Sequence variants of a minibinder against a Listeria N-acetyltransferase

The target is an N-acetyltransferase from Listeria. Its binding site combines a helical surface rich in aromatic side chains with neighboring strands and acidic loops.

Target sequence: MVSIQKLTKDNFHETAKLEVHPHQKTFVAENWYSIIEASFEETYHSLVIYADNMPVGYAMYGMDTDDGEFWLVRFMTGKEHQGKGYGGDALEQIIEIVKNLPEKPARLRLSYEPDNTVAEKFYAKYGFEKTGEIIDGEAVADLWFKR

Starting sequence of the 94-residue binder: QRDRFQFTLADLGAIAESYVDGLEADPDPSEEDAYLANSAAVAFFRRLLAEEEARGRPNPRQEARFYEAARRLSALLREHGLDEFLELLEYQTR

Modelled complex:
Amino acid sequence: MVSIQKLTKDNFHETAKLEVHPHQKTFVAENWYSIIEASFEETYHSLVIYADNMPVGYAMYGMDTDDGEFWLVRFMTGKEHQGKGYGGDALEQIIEIVKNLPEKPARLRLSYEPDNTVAEKFYAKYGFEKTGEIIDGEAVADLWFKR
Amino acid sequence: QRDRFQFTLADLGAIAESYVDGLEADPDPSEEDAYLANSAAVAFFRRLLAEEEARGRPNPRQEARFYEAARRLSALLREHGLDEFLELLEYQTR
Repeated sequence: MVSIQKLTKDNFHETAKLEVHPHQKTFVAENWYSIIEASFEETYHSLVIYADNMPVGYAMYGMDTDDGEFWLVRFMTGKEHQGKGYGGDALEQIIEIVKNLPEKPARLRLSYEPDNTVAEKFYAKYGFEKTGEIIDGEAVADLWFKR
Repeated sequence: QRDRFQFTLADLGAIAESYVDGLEADPDPSEEDAYLANSAAVAFFRRLLAEEEARGRPNPRQEARFYEAARRLSALLREHGLDEFLELLEYQTR
């Protein structure tokens, strides 16, 4: 059973130490880094992905103050927990969280390395569509809530 | 995945030092301040190791900087009874 919770002092350590496979490390920042990144942005929110009572992943979403848009900034599952459907279940729940925010964002944005074909296929499965934009060398994809 | 700040090794060192300085100045630091200091120290350490591996040579200046920050952090965590975070530093500084 996948659930999403805020990062807290109680789940921090087990979450922060989760790592992706070595070949994935070029595609996602370490959770230690992402947690520090979030501390510099009041609009960024660190989330923990649970399978039952066990942290299995980390996500971060937030409003980028430069463009006013909501972004899924980080999304990972730990290497021992991949391939079990946890990522897809978590993504659906995070999409619902962002959709229902008081700010009523029109879309959720994300980016990934152009050669990360696994991420491209994964996000497309959940309705994200590439916009054709490249920002800081990454392909941008959007999920529109309202059109 | 978007990396908006693109922190360098030197930036991470400065960030780690800043969080440790904050714990030192605060007579009653929060557990959140403690875990942020831990995260910064670990992020600095892990980036340092990754860069040393990629370059094939040590960086003694940044190593000394890290070990001093880690020593200060360990002492502060012990002083304030935040022992749950000390295990993290020992694991990461092996």

The binder's N-terminal loop lies against the target's strands and acidic residues, while helices 1, 2 and 4 cover the helical surface. All structures and binding effects described here are computed predictions, not measurements. Each variant is compared with the working design, meaning the best so far.

The first variant makes two swaps in the binder's loop, D3->F and F5->L. D3 hydrogen-bonds to target Y33 and sits near the like-charged E37, while F5 rests against target E37, F40 and E41. The pair yields a binder predicted to grip the target far less firmly than the starting design. No reliable bound arrangement emerges, but losing both a hydrogen bond and an aromatic ring may outweigh any relief from charge repulsion.

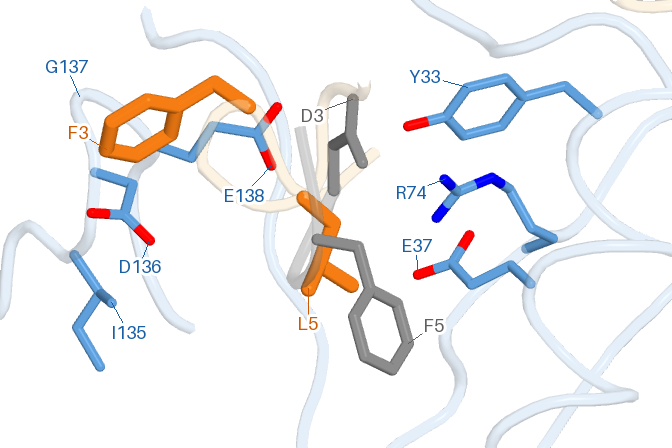
D3->F and F5->L overlaid on the earlier pose, with old side chains gray, new ones orange, and target residues, including Y33, E37 and R74, blue. Here and below, any dashes link polar atoms that lie close in one sampled model; only those that persist from model to model count as bonds in the text.

Q1->M alters a binder residue that touches target V28 and R74 and hydrogen-bonds to the F75 backbone. It comes with Y35->Q in helix 2, where the tyrosine meets target K9 and F12. Relative to the working design, these swaps seem to strongly disfavor complex formation in the model. Their contacts are uncertain, though methionine cannot reproduce glutamine's side-chain hydrogen bond.

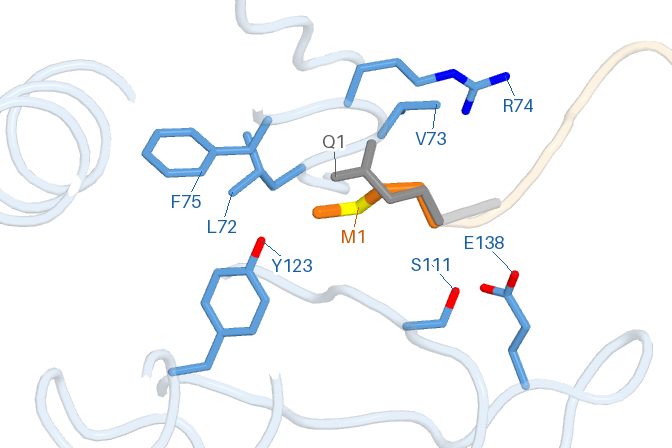
Q1->M near target R74, F75 and S111.

I15->T, Y19->Q and Y35->W replace, respectively, a contact with target F40, a hydrogen bond to target S39, and the ring against target K9 and F12. The prediction is a much poorer binder than the working design. It cannot be placed reliably; reduced hydrophobic cover of F40 or crowding by tryptophan could contribute.

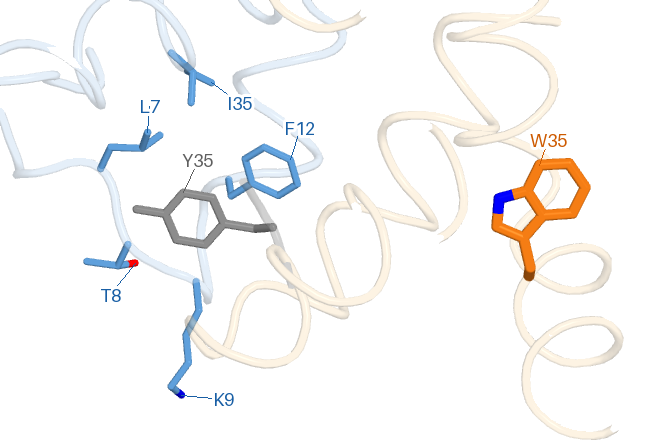
Y35->W overlaid on the earlier pose, near target K9 and F12.

D3->N, L36->K and F85->Y change binder residues that touch target Y33, S39 and F12, respectively. They yield a binder expected to hold the target far more weakly than the working design. The new contacts are unresolved. Burying a lysine in place of leucine may be costly, but the three effects cannot be separated.

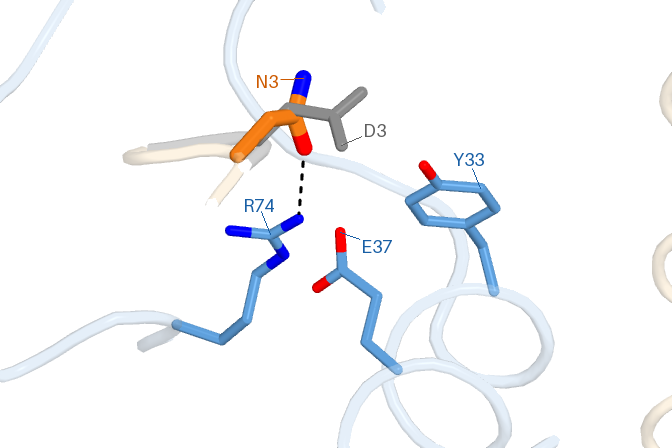
D3->N near target Y33, E37 and R74.

Q1->M is next paired with R46->K. Binder Q1 bonds to the target F75 backbone, and R46, in helix 2, forms salt bridges with target E19 and E30. Relative to the working design, the pair is predicted to strongly disfavor association, and no dependable pose results. Lysine preserves the charge, so the cause may be its shorter reach, the missing glutamine amide, or both.

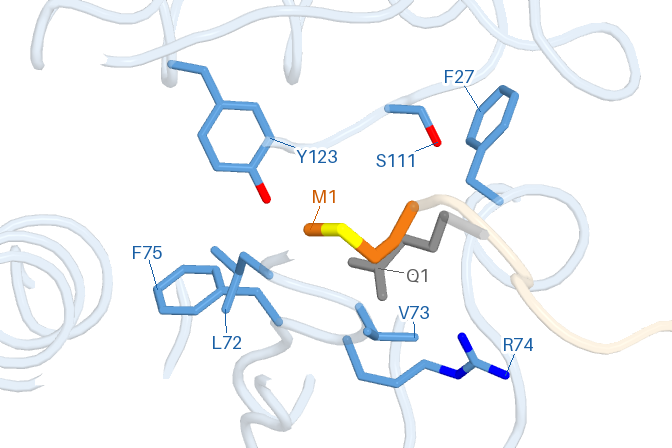
Q1->M near target F27, V73 and F75.

R46->I alone removes the binder charge that pairs with target E19 and E30. The modeled result is a much poorer binder than the working design. Its placement is uncertain, but the loss suggests that these salt bridges matter more than any repulsion from nearby target K25.

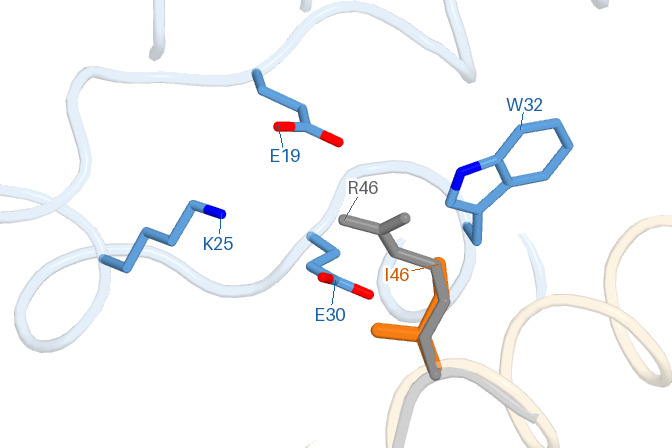
R46->I overlaid on the earlier pose, near target E19, K25 and E30.

E31->K reverses the charge of a helix 2 residue that forms a salt bridge with target K9. This yields a binder whose predicted grip is far weaker than the working design's. No clear complex is obtained, plausibly because an attraction becomes a repulsion between lysines.

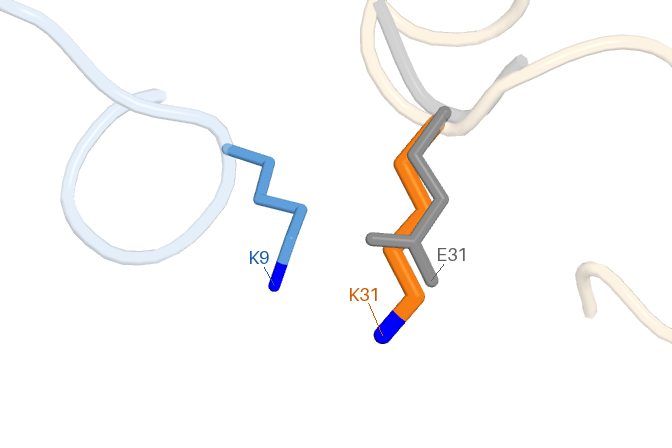
E31->K overlaid on the earlier pose, beside target K9.

R4->N removes the loop arginine that pairs with target E41, D64 and D66. Alongside it, Y19->I and Y35->V replace the tyrosines at target S39 and at K9 and F12. Relative to the working design, the combination seems to strongly disfavor the modeled complex. Its contacts cannot be assigned, though leaving the acidic cluster without this partner is a plausible cost.

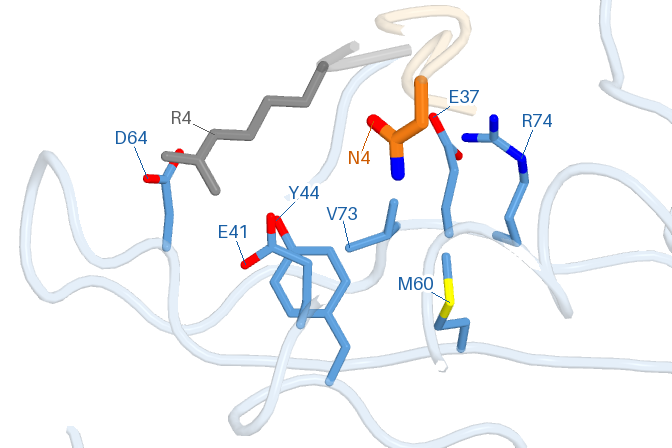
R4->N near target E37, E41 and D64.

Y67->R in helix 3 is combined with F85->A and Y91->E in helix 4. Binder F85 touches target F12, whereas neither tyrosine contacts the target consistently. The prediction is a much better binder, and it replaces the start as the working design. E91 just reaches target K17, while R67 and A85 make no lasting contact. Binder R4 loses its backbone hydrogen bond to target E37, and binder L36 leaves target S39. Attraction to K17 may help, but the contacts do not explain so large a gain.

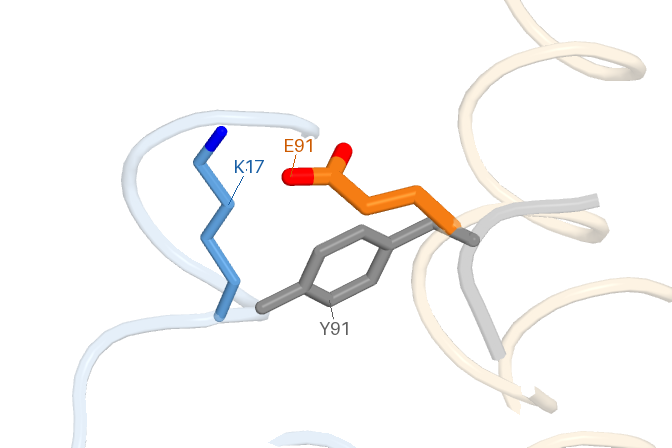
Y91->E beside target K17.

R2->L replaces a loop residue that pairs with target D64 and lies against W71, and L12->I reshapes the helix 1 contact with target Y33. The resulting binder is computed to grip far less firmly than the working design, with no trustworthy pose. The lost charge may be responsible, as may a poor fit of the β-branched isoleucine.

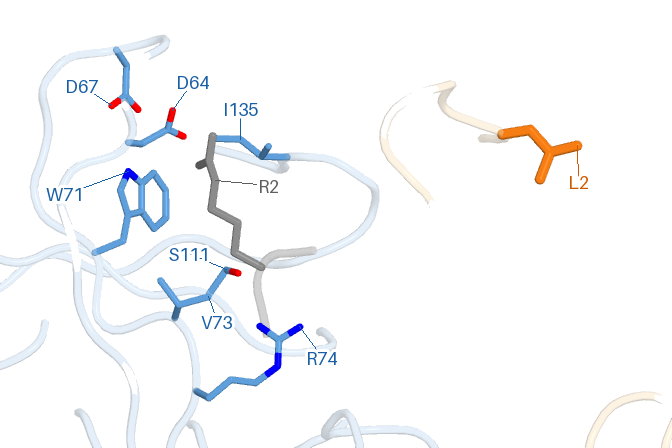
R2->L overlaid on the earlier pose, near target D64, D67 and W71.

Q1->L alone replaces the glutamine that bonds to target F75 through its side chain and to S111 and E138 through its backbone. Relative to the working design, it is predicted to strongly disfavor complex formation. Leucine lacks those bonds, instead lying against target V73, R74 and F75 and making a backbone hydrogen bond with F27. Binder R4 loses its packing against target D64, while binder S39 gains contacts with target F12 and W32. Hydrophobic contact apparently cannot replace the polar anchoring of the N-terminus.

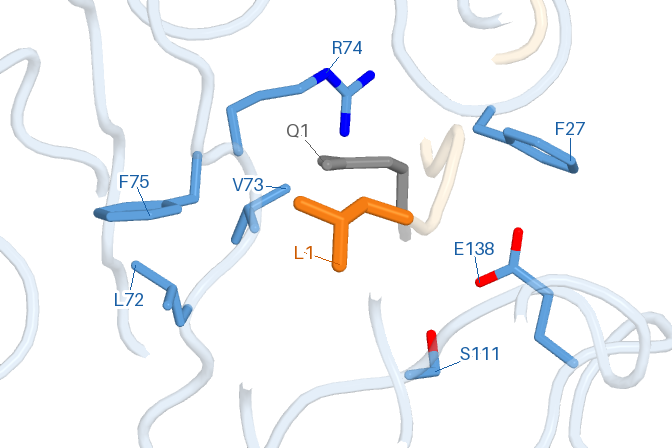
Q1->L near target F27, V73, R74 and F75.

N38->V changes a helix 2 residue that touches target F12 in the starting design but has no persistent contact in the working design. The model indicates a better binder, and the swap is carried forward. Valine makes no persistent contact either, so the benefit may be indirect, perhaps through the binder's own packing.

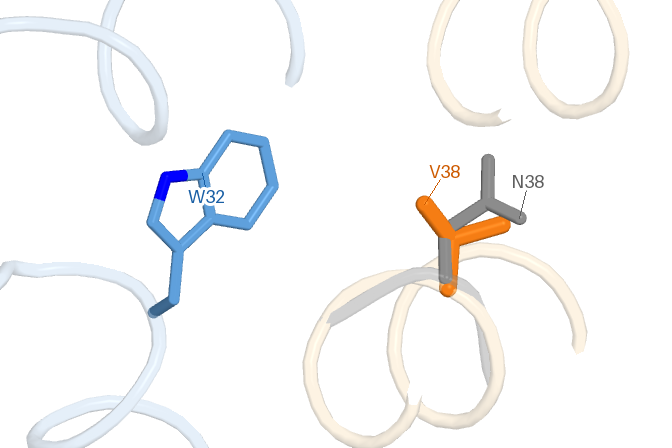
N38->V with target W32.

Q6->T alters a loop residue that grazes target Y33 and D136, and Y19->S shortens the side chain that hydrogen-bonds to target S39. They yield a binder expected to grip far less firmly than the working design. T6 brushes only Y33, and S19 is out of contact. Binder D3 gains a salt bridge to target R74, and binder R4 engages target E37, so a shifted loop may contribute, although the cause is unclear.

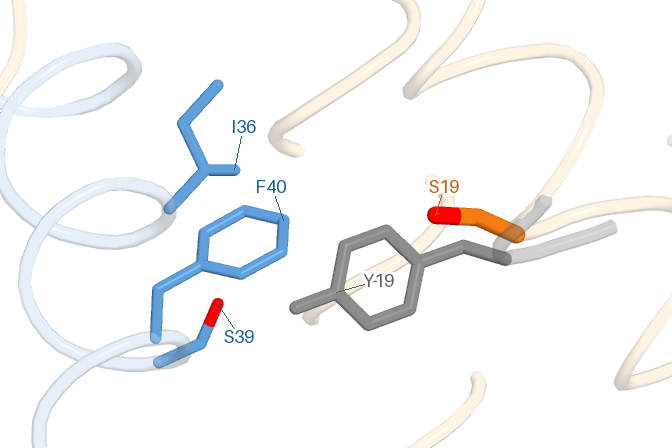
Y19->S with target I36, S39 and F40.

Y19->Q and Y35->Q replace the tyrosine bonded to target S39 and the one against target K9 and F12. Relative to the working design, they seem to favor complex formation in the model, and both are kept. Q19 has no stable target contact, while Q35 retains both neighbors and adds a hydrogen bond to the K9 backbone. Binder L36 settles against target I36 and S39, though binder E31 loses its salt bridge to K9 and binder E91 a hydrogen bond to target H13. The smaller side chains may let helix 2 seat better. Both swaps appear earlier in poorer variants, where companion swaps or the different background probably account for the losses.

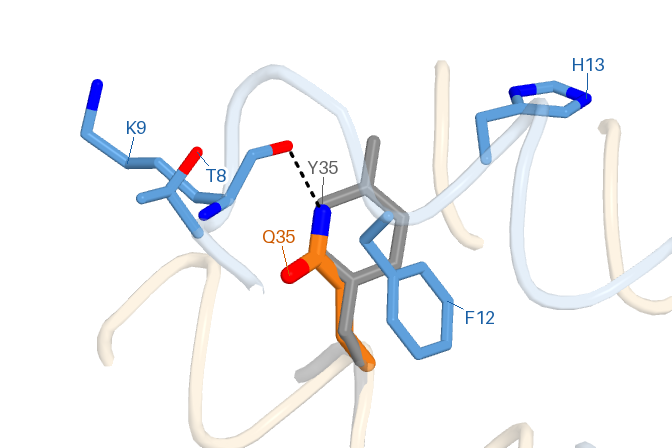
Y35->Q near target K9, F12 and H13.

Q1->M, again removing the amide bonded to target F75, is combined with S18->A at a helix 1 position without regular target contact. The prediction is a much poorer binder than the working design, with no well-defined pose. Methionine is the likelier cause, given the other position 1 variants, but it is not tested alone.

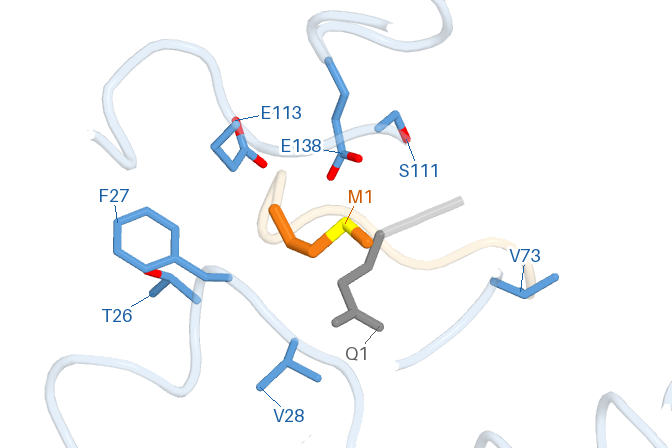
Q1->M overlaid on the earlier pose, near target V28, S111 and E138.

The best design carries Y19->Q, Y35->Q, N38->V, Y67->R, F85->A and Y91->E. It is predicted to bind far better than the start, with a confidently modeled interface.

Final sequence: QRDRFQFTLADLGAIAESQVDGLEADPDPSEEDAQLAVSAAVAFFRRLLAEEEARGRPNPRQEARFREAARRLSALLREHGLDEALELLEEQTR

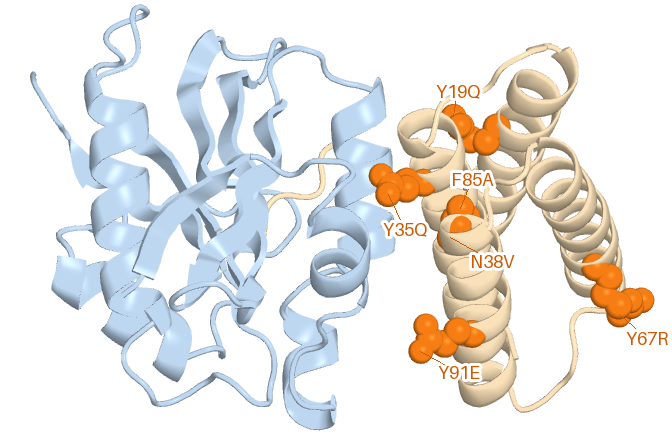
The final complex, with the target pale blue, the binder pale orange, and side chains that differ from the start as orange spheres.

The predictions favor a binder whose N-terminal loop offers glutamine at position 1 to the target backbone and arginines at 2 and 4 to the acidic patch around target D64. Binder D3 bonds to target Y33, and hydrophobic F5, F7, L12 and I15 cover target Y33 and F40, although none is tested alone. Helix 2 is favored with arginine at 46 for target E19 and E30, glutamate at 31 and glutamine at 35 near target K9, leucine at 36, and valine at 38. In helix 4, L88 lies against target F12 and W32, and E91 pairs with target K17. Aromatic rings at binder positions 19, 35, 67, 85 and 91 appear dispensable in the combinations kept. The predictions disfavor a hydrophobic residue at position 1, a positive charge facing target K9, and removal of the arginines that meet the target's acidic residues.